Q: The target is a recombinase from Persicobacter, with this sequence: MDEYEQWEAEVKKLQEENEGVLKGFQDYLERSGLSEKTIRVHVGNIEFFGNDYLTREDPTSLADGWSMIDEFLGYYFVRKCMWSSPATTRQYITSFKKFYAYYYEVGGISKETLEKVKFELKEGKEDWIDAHGELDELLGWDW
The starting binder is a nanobody, its residues numbered straight along the chain: DVQLQASGGGSVQAGGSLRLSCVASQNIESFYAMGWYRQVPGSQRERVALIYFGITEYAGSVEGRFTISRDNAKNSIYLQMNNLKPEDSAVYYCRAQRFDDYWGQGTQVTVSS

The predicted pose of the binder on its target:
């Protein structure tokens, strides 16, 4: 099996594992009493991060992928996703908070990892929001 | 490869309505987001309306007047434009995104006062 075929197999396996994780997250949000629309936003945000962003290069689990949130929200989301905005960035931050709290509760990550995620989300928020304005200044040449 | 075909532009007096259509060459259920943008000559292309994860969002200048919708069976999205104003005059483009980013060719909307 060559490296490309091995990579494809790893991506497929990871995405299949993520399907179960996302189903559990959806059930968690439903039990929390959130609206169907709000649940769709949060599940969609984590699905895109886990299945599309974290598999673009070296496939990375949602458990390990928290360390890539800064690059995702501060660069990739701003530049590559047509629905990105300050508002949707704030929604993404909420999605990450809810997901990793859930994932901790079901044993998917350690308490130490949860605390690191919380710290990253708090410390990065302003810069991620400001990245939208900074892109417009550099121009926004694409917008 | 995905192709998007926008249509439905035209000339209308202020207060009038138009409906834009964007037909995709592939199943639109595979896209994370679809939407409409507009551009006035000499200006940057700006976002008008989006649909993503079953959610619609609008630019403040068009909210309450424009409605984006999608029809999966026809592989199409639409922009219903009501109470049109001269400042809505622009070339309108549809956009769709999944792994790659796809744009339709524009359709001209001209609103005369």
């Amino acid at each position: 099996m060559d490296e490309y075929e091995q990579w494809e197999a790893e991506v497929k396996k990871l995405q299949e594992e993520n399907e179960g994780v996302l189903k559990g997250f959806q059930d968690y949000l439903e039990r929390s009493g959130l609206s169907e629309k709000t649940i769709r936003v949060h599940v969609g945000n984590i699905e895109f991060f886990g299945n599309d962003y974290l598999t673009r290069e070296d496939p990375t689990s949602l458990a390990d992928g928290w360390s890539m949130i800064d690059e995702f929200l501060g660069y990739y989301f701003v530049r590559k996703c047509m629905w990105s905005s300050p508002a949707t960035t704030r929604q993404y931050i909420t999605s990450f908070k809810k997901f990793y709290a859930y994932y901790y509760e079901v044993g998917g990550i350690s308490k130490e990892t949860l605390e690191k995620v919380k710290f990253e989300l708090k410390e990065g928020k302003e810069d991620w929001i400001d990245a939208h304005g900074e892109l417009d200044e550099l121009l926004g040449w694409d917008w | 490869d995905v192709q998007l075909q926008a249509s439905g532009g035209g000339s209308v007096q202020a207060g009038g309505s138009l409906r834009l259509s964007c037909v995709a060459s592939q199943n639109i259920e595979s896209f994370y987001a679809m939407g409409w943008y507009r551009q006035v000559p000499g200006s940057q292309r700006e976002r008008v309306a989006l649909i993503y994860f079953g959610i619609t969002e609008y630019a403040g200048s068009v909210e309450g007047r424009f409605t984006i919708s999608r029809d999966n069976a026809k592989n199409s999205i639409y922009l219903q434009m009501n109470n049109l104003k001269p400042e809505d005059s622009a070339v309108y483009y549809c956009r769709a995104q999944r792994f790659d980013d796809y744009w339709g060719q524009g359709t001209q909307v001209t609103v005369s006062s």
Structures and binding outcomes here are all computed, not measured. The first round is R95F. Arg95, in CDR3, lies against the target's Met82. Would ordering R95F give me a better binder than I have now?

A: No, a worse binder is predicted, by a plain margin, so the starting design stays the reference. Phe95 still rests on Met82, and the binder's Trp103 joins it there while Ala33 lets go. These contacts don't clearly explain the drop.

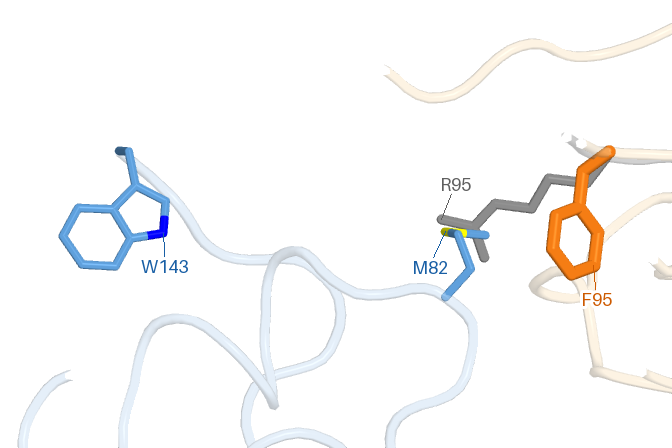
Close-up of R95F beside the target's Met82 and Trp143, with the old side chain gray, the new one orange and the target's residues blue. The close-ups each come from a single predicted structure, whose polar contacts are dashed; the text goes by what most predictions agree on, which may be fewer bonds.

Q: Next is R98L + F99I, two neighbors in CDR3. Arg98 has no steady contact with the target, and Phe99 lies against its Arg56. Is it true, as my colleague thinks, that this variant binds more poorly than the reference?

A: No, it is predicted to bind more strongly, and both swaps are carried forward. Ile99 now meets the target's Phe48, Asp52, Arg56 and Tyr76, and its backbone hydrogen-bonds to Tyr76. Leu98 just grazes Phe48. Placing greasy side chains near Phe48 probably helps, though the pair can't be split into separate credits.

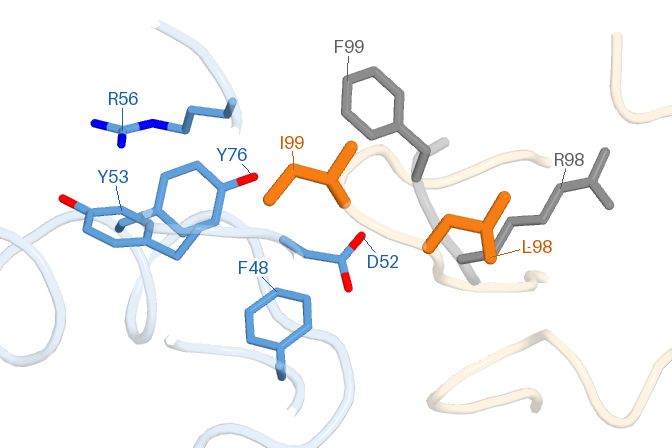
Close-up of R98L + F99I with the target's Phe48, Asp52, Tyr53, Arg56 and Tyr76.

Q: Now L98V, a slightly smaller greasy residue at a position that only grazes the target's Phe48. What is the expected binding outcome?

A: Probably diminished binding, so Leu98 stays. Val98 makes the same faint contact with Phe48, while elsewhere Ala33 reaches the target's Trp83 and Glu57 reaches Trp143. The contacts would not have foretold a loss; the shorter side chain may simply fill less space.

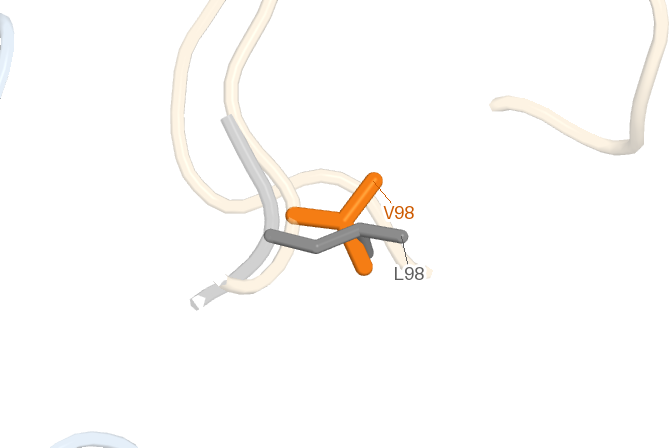
Close-up of L98V, with no target residue near enough to be drawn.

Q: What about G35Q? Gly35 is in CDR1, just within reach of the target's Met82. Would this swap give me a better binder than the reference?

A: No, a much worse binder is predicted, and Gly35 stays. Gln35 lies firmly on Met82, Ala33 gains Trp83, and the binder's Arg45 gains the target's Trp141. More contact has not meant better predicted binding. A likely reason is that a bulky polar side chain is costly where glycine had none.

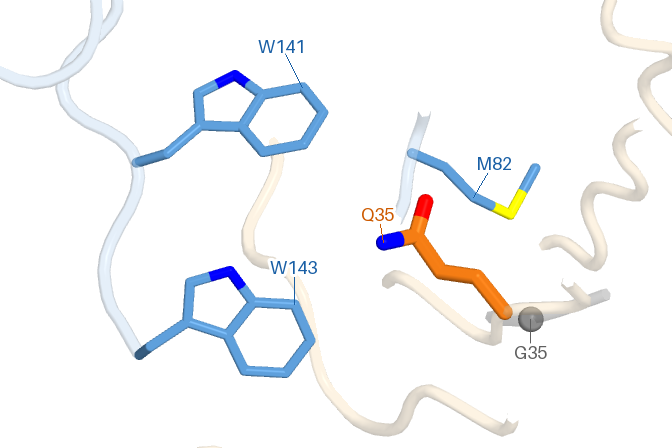
Close-up of G35Q with the target's Met82, Trp141 and Trp143.

Q: Y58F removes only a hydroxyl, from a CDR2 residue with no steady target contact. My colleague expects weaker binding than the reference. Is that right?

A: No, predicted binding is comparable, and the reference keeps Tyr58. Phe58 makes only a light touch on the target's Trp143. The hydroxyl was making no contact with the target, which probably explains why losing it costs little.

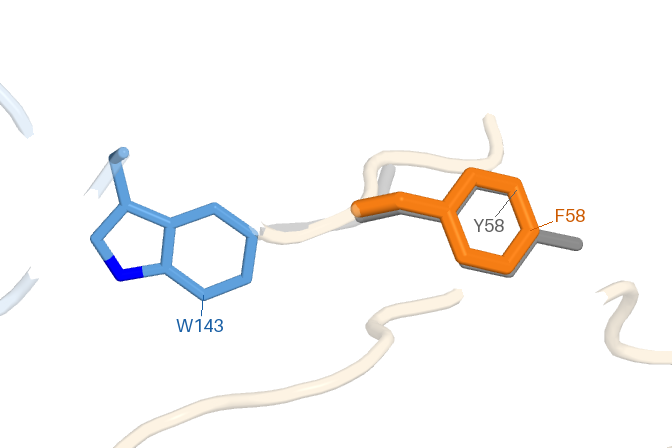
Close-up of Y58F with the target's Trp143.

Q: The next round has four swaps: Y52R + I55V + R95G + I99G. In CDR2, Tyr52 lies on the target's Trp83 and Thr88, and Ile55 on Lys37. In CDR3, Arg95 lies on Met82, and Ile99 has the contacts described earlier. What is the expected outcome?

A: Probably improved binding, and all four are carried forward. Arg52 keeps Trp83 and adds a hydrogen bond to Gln91. Val55 touches Lys37 and Arg40. Gly95 and Gly99 retain only light contacts, while Tyr37 gains Met82. There are losses too, including Tyr32's hydrogen bond to Asp52. Arg52's new polar contact may contribute, but no single swap can be credited.

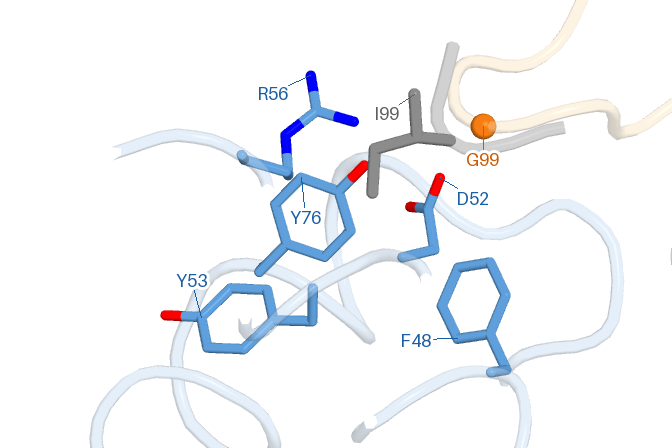
Close-up of the I99G part of the round, with the target's Phe48, Asp52, Tyr53, Arg56 and Tyr76.

Q: Then A33V + F53S. Ala33, in CDR1, touches the target's Met82; Phe53, in CDR2, covers Gly44, Asn45 and Trp83. Would ordering this pair improve on the reference?

A: No, a far worse binder is predicted, so both originals stay. Val33 touches Met82 and Trp83, but Ser53 leaves Phe53's three partners for Arg40, which it also meets through a backbone hydrogen bond. Losing the large aromatic surface is a plausible cause, though Val33 may share the blame.

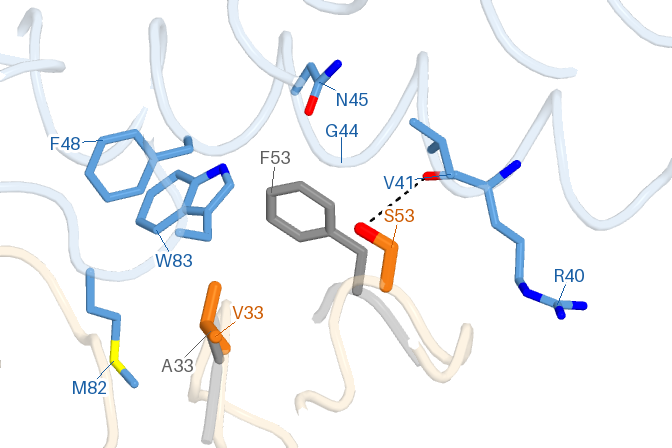
Close-up of A33V + F53S with the target's Arg40, Val41, Gly44, Asn45, Phe48, Met82 and Trp83.

Q: Next, Y32N + D100E. Tyr32, in CDR1, lies on the target's Phe48 and Asp52. Asp100, in CDR3, forms a salt bridge with Arg56. Does this variant bind more poorly than the reference, as my colleague believes?

A: Yes, the prediction agrees with your colleague, and neither swap is kept. Asn32 moves to Trp83, Glu100 has no steady contact, and the whole binder settles differently. Glutamate keeps the negative charge but is longer, and here the salt bridge is lost. That loss and the missing aromatic ring could both matter; the round doesn't separate them.

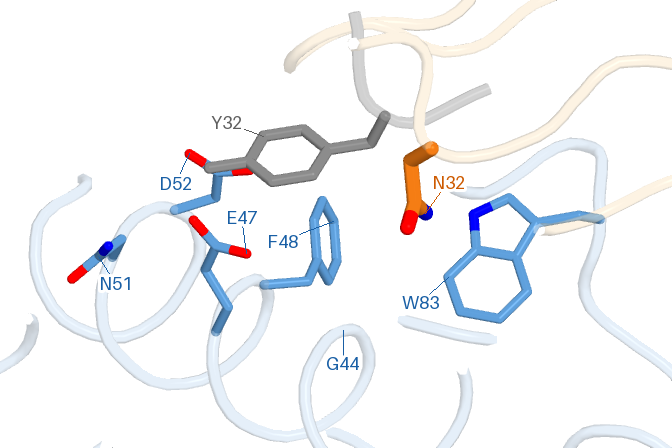
Close-up of the Y32N part of the round, with the target's Gly44, Glu47, Phe48, Asn51, Asp52 and Trp83.

Q: F53T + V55W puts a small residue and a large one into CDR2. Phe53 still covers Gly44, Asn45 and Trp83, and Val55 touches Lys37 and Arg40. What should I expect?

A: Probably greatly diminished binding; Phe53 and Val55 stay. Thr53 touches only Arg40, Trp55 goes to Thr88, and the modelled binding position changes. Asp100 also loses its salt bridge. The small Thr53 probably cannot replace the aromatic surface, but Trp55's bulk may be equally at fault.

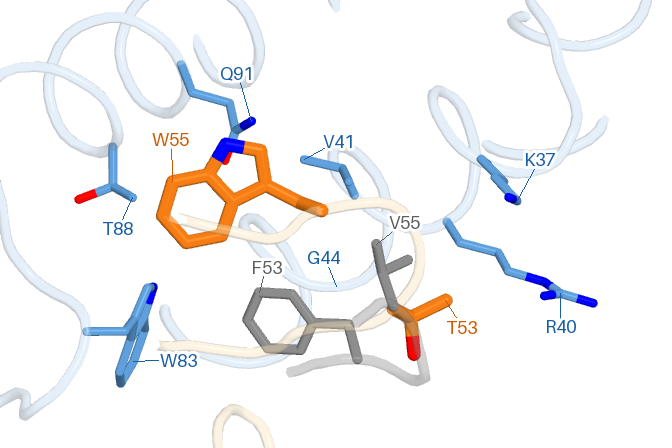
Close-up of F53T + V55W with the target's Lys37, Arg40, Val41, Gly44, Trp83, Thr88 and Gln91.

Q: What about F53M + T56D? Phe53's contacts are unchanged, and Thr56, also in CDR2, just brushes the target's Lys37. Would I get a better binder than the reference?

A: No, a worse one is predicted, and the reference stands. Met53 keeps only Gly44, and Asp56 finds no steady partner. Tyr32 gains Gly44 and Trp83 but leaves Asp52. Methionine is greasy but not aromatic, which may be why it falls short, though Asp56 clouds the comparison.

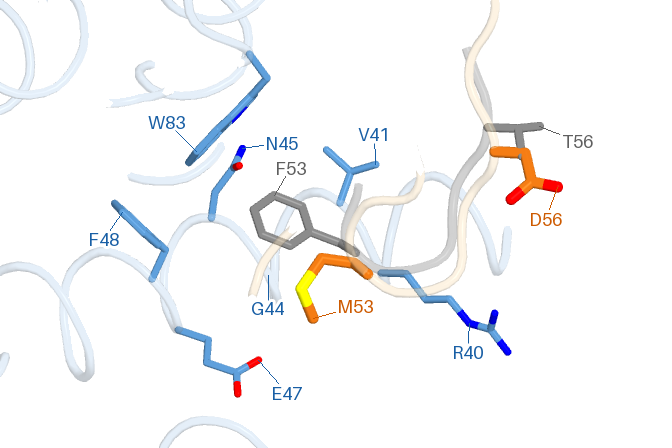
Close-up of F53M + T56D with the target's Arg40, Val41, Gly44, Asn45, Glu47, Phe48 and Trp83.

Q: Y32W is a single swap in CDR1, where Tyr32 lies on the target's Phe48 and Asp52. Is my colleague right that it binds more poorly than the reference?

A: No, it is predicted to bind more strongly, and Trp32 is carried forward. It covers Glu47 as well as Phe48 and Asp52, and hydrogen-bonds to Asp52. Ala33 also gains Trp83, and CDR3 gains contacts with Lys80. The larger aromatic surface, still able to hydrogen-bond, is the likely reason.

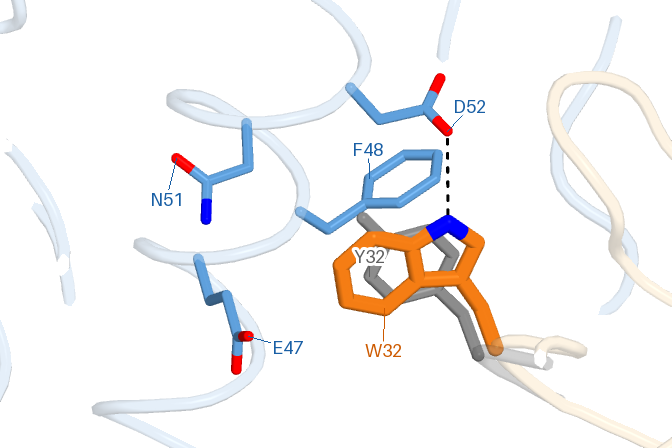
Close-up of Y32W with the target's Glu47, Phe48, Asn51 and Asp52.

Q: Now W32I, at the same position. What is the expected outcome of trading that aromatic ring for a greasy, branched side chain?

A: Probably much diminished binding, so Trp32 stays. Ile32 keeps Phe48 but loses Glu47 and Asp52, including the hydrogen bond. Ala33 and Leu50 each lose a contact as well. Greasiness alone seems insufficient here, as isoleucine has neither the ring nor a polar group.

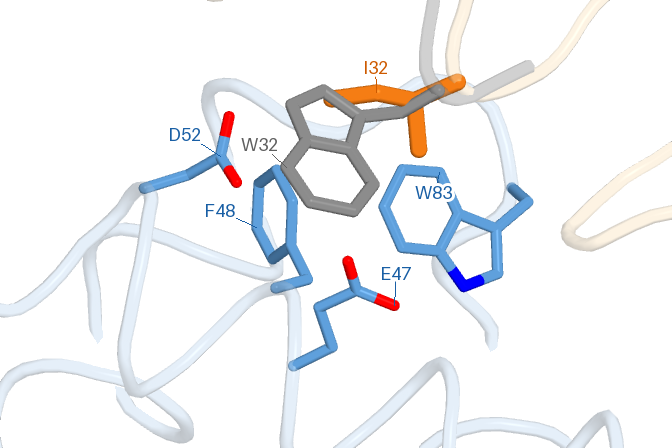
Close-up of W32I with the target's Glu47, Phe48, Asp52 and Trp83.

Q: Next is E57Y + G99A. Glu57, in CDR2, has no steady contact; Gly99, in CDR3, makes backbone hydrogen bonds to the target's Arg56 and Tyr76. Would ordering it give me a better binder?

A: No, a far worse binder is predicted, and neither swap is kept. Tyr57 gains Thr88 and a hydrogen bond to Gln91, but Arg52 loses its own bond to Gln91. Ala99 keeps only light contact with Asp52 and Tyr76, and the binder sits differently. The lost backbone bonds may matter, but the two swaps can't be disentangled.

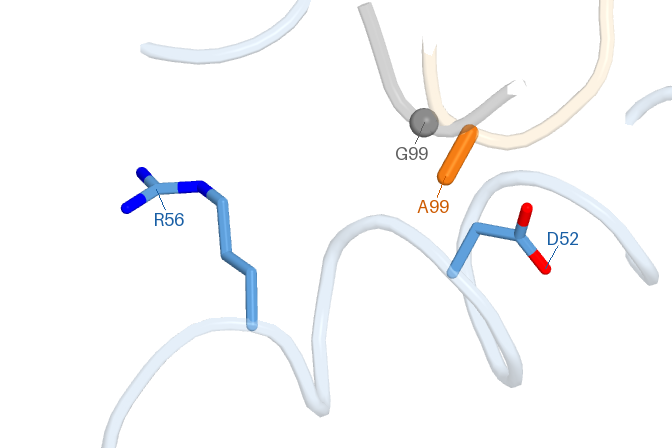
Close-up of the G99A part of the round, with the target's Asp52 and Arg56.

Q: F53L tests position 53 alone. Phe53 now covers the target's Gly44, Asn45, Phe48 and Trp83. Does leucine bind more poorly than the reference, as my colleague suspects?

A: Yes, the prediction supports your colleague, and by a large margin; Phe53 stays. Leu53 retains Gly44 and adds a backbone hydrogen bond to Arg40, but loses the other three. Arg52 also switches its hydrogen bond from Gln91 to Asn45. Leucine is greasy but lacks the aromatic ring, the likeliest source of the loss.

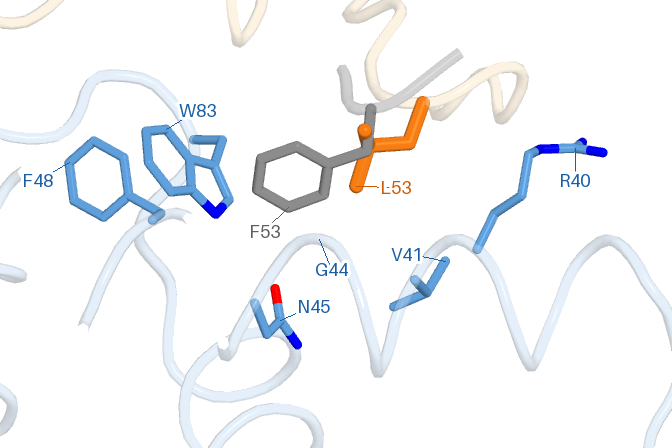
Close-up of F53L with the target's Arg40, Val41, Gly44, Asn45, Phe48 and Trp83.

Q: R52K keeps the positive charge in CDR2. Arg52 lies on the target's Trp83 and hydrogen-bonds to Gln91. What is the expected outcome?

A: Probably unchanged binding, and the reference keeps Arg52. Lys52 stays on Trp83 but loses the Gln91 bond, and Ala33 drops its contacts with Met82 and Trp83. The shared positive charge and the contact kept with Trp83 may be enough here.

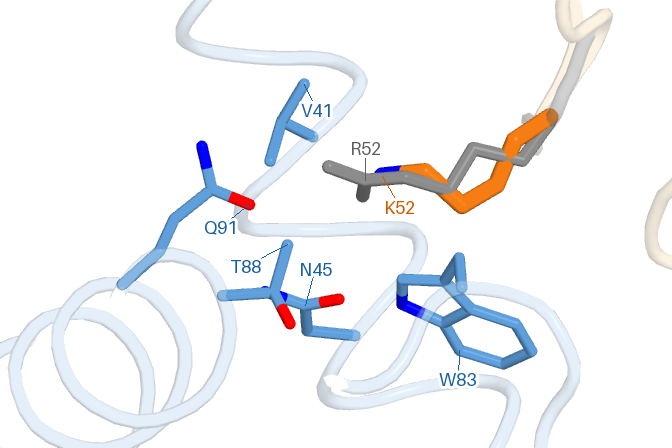
Close-up of R52K with the target's Val41, Asn45, Trp83, Thr88 and Gln91.

Q: Then F53E + G95P. Phe53 has the same four partners, and Gly95, in CDR3, lightly meets Met82. Would this pair beat the reference?

A: No, a far worse binder is predicted, so both originals stay. Glu53 forms a salt bridge with Arg40 but abandons all four partners. Pro95 lies more fully on Met82, yet Tyr37 loses that residue and the binder shifts. A new charge pair probably doesn't repay the lost aromatic surface, though Pro95 may contribute.

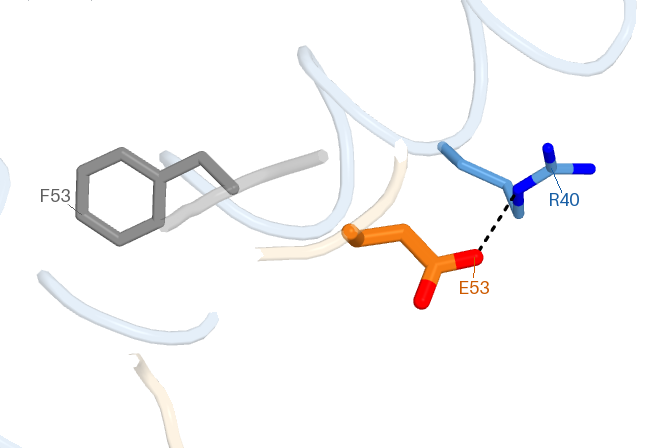
Close-up of the F53E part of the round with the target's Arg40, the old binder laid onto the new pose.

Q: And G35Y + G99R? Gly35 lightly meets Met82, and Gly99 makes its backbone hydrogen bonds to Arg56 and Tyr76. Is this variant a poorer binder than the reference, as my colleague thinks?

A: Yes, poorer binding is predicted, and both glycines stay. Tyr35 covers Met82 and Trp83. Arg99 forms a salt bridge with Asp52 but sits close to the like-charged Arg56, and its backbone bond to Tyr76 is gone. The binder also moves, and Trp32 loses its bond to Asp52. Charge repulsion may offset the new salt bridge, but Tyr35's bulk could matter too.

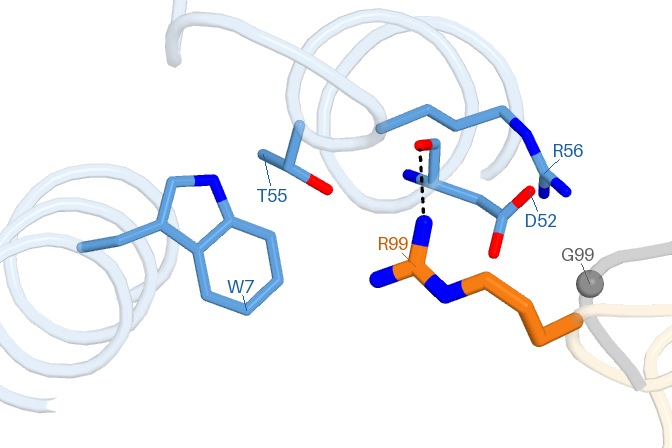
Close-up of the G99R part of the round, with the target's Trp7, Asp52, Thr55 and Arg56.

Q: Which design is best overall, and what does this target want from a binder?

A: The best is the reference set by Y32W, predicted to be far better than the start. It carries Y32W + Y52R + I55V + R95G + R98L + F99G, and its sequence is: DVQLQASGGGSVQAGGSLRLSCVASQNIESFWAMGWYRQVPGSQRERVALIRFGVTEYAGSVEGRFTISRDNAKNSIYLQMNNLKPEDSAVYYCGAQLGDDYWGQGTQVTVSS

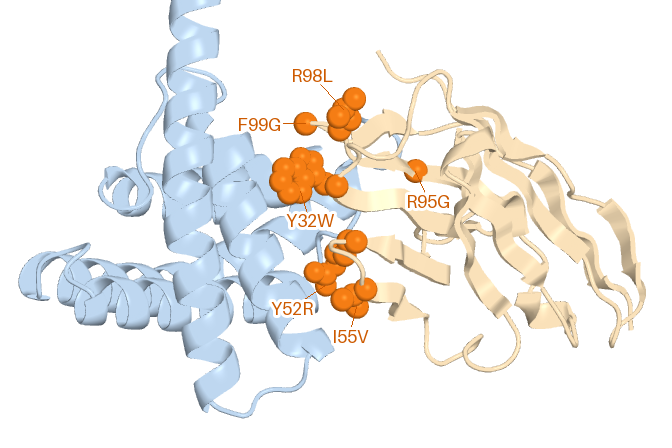
The whole modelled complex, target pale blue and binder pale orange, with the side chains that differ from the start as orange spheres.

The predictions favor broad aromatic side chains at two binder positions. At 32, tryptophan beats tyrosine and isoleucine fails, so a ring that can also hydrogen-bond looks best against the target's Glu47, Phe48 and Asp52. At 53, keep phenylalanine over Gly44, Asn45, Phe48 and Trp83: leucine fails alone, and serine, threonine, methionine and glutamate all fail in company.

At 52, a positive side chain on Trp83 suits the model, with arginine and lysine about equal. At 55, valine belongs to the best design, and tryptophan appears only in a failed pair. Leucine is favored over valine at 98, despite its faint contact.

Keep position 35 as glycine; glutamine there is clearly harmful. Glycine also looks the safer choice at 95 and 99, though it arrived at both in a group of swaps, and only phenylalanine at 95 was tested alone. Keeping Asp100, which pairs with Arg56, is sensible but less certain, since its one replacement came with another swap. Above all, avoid trading the aromatic surface for a new charge or a few extra contacts: several variants gained contacts and were still predicted to bind worse.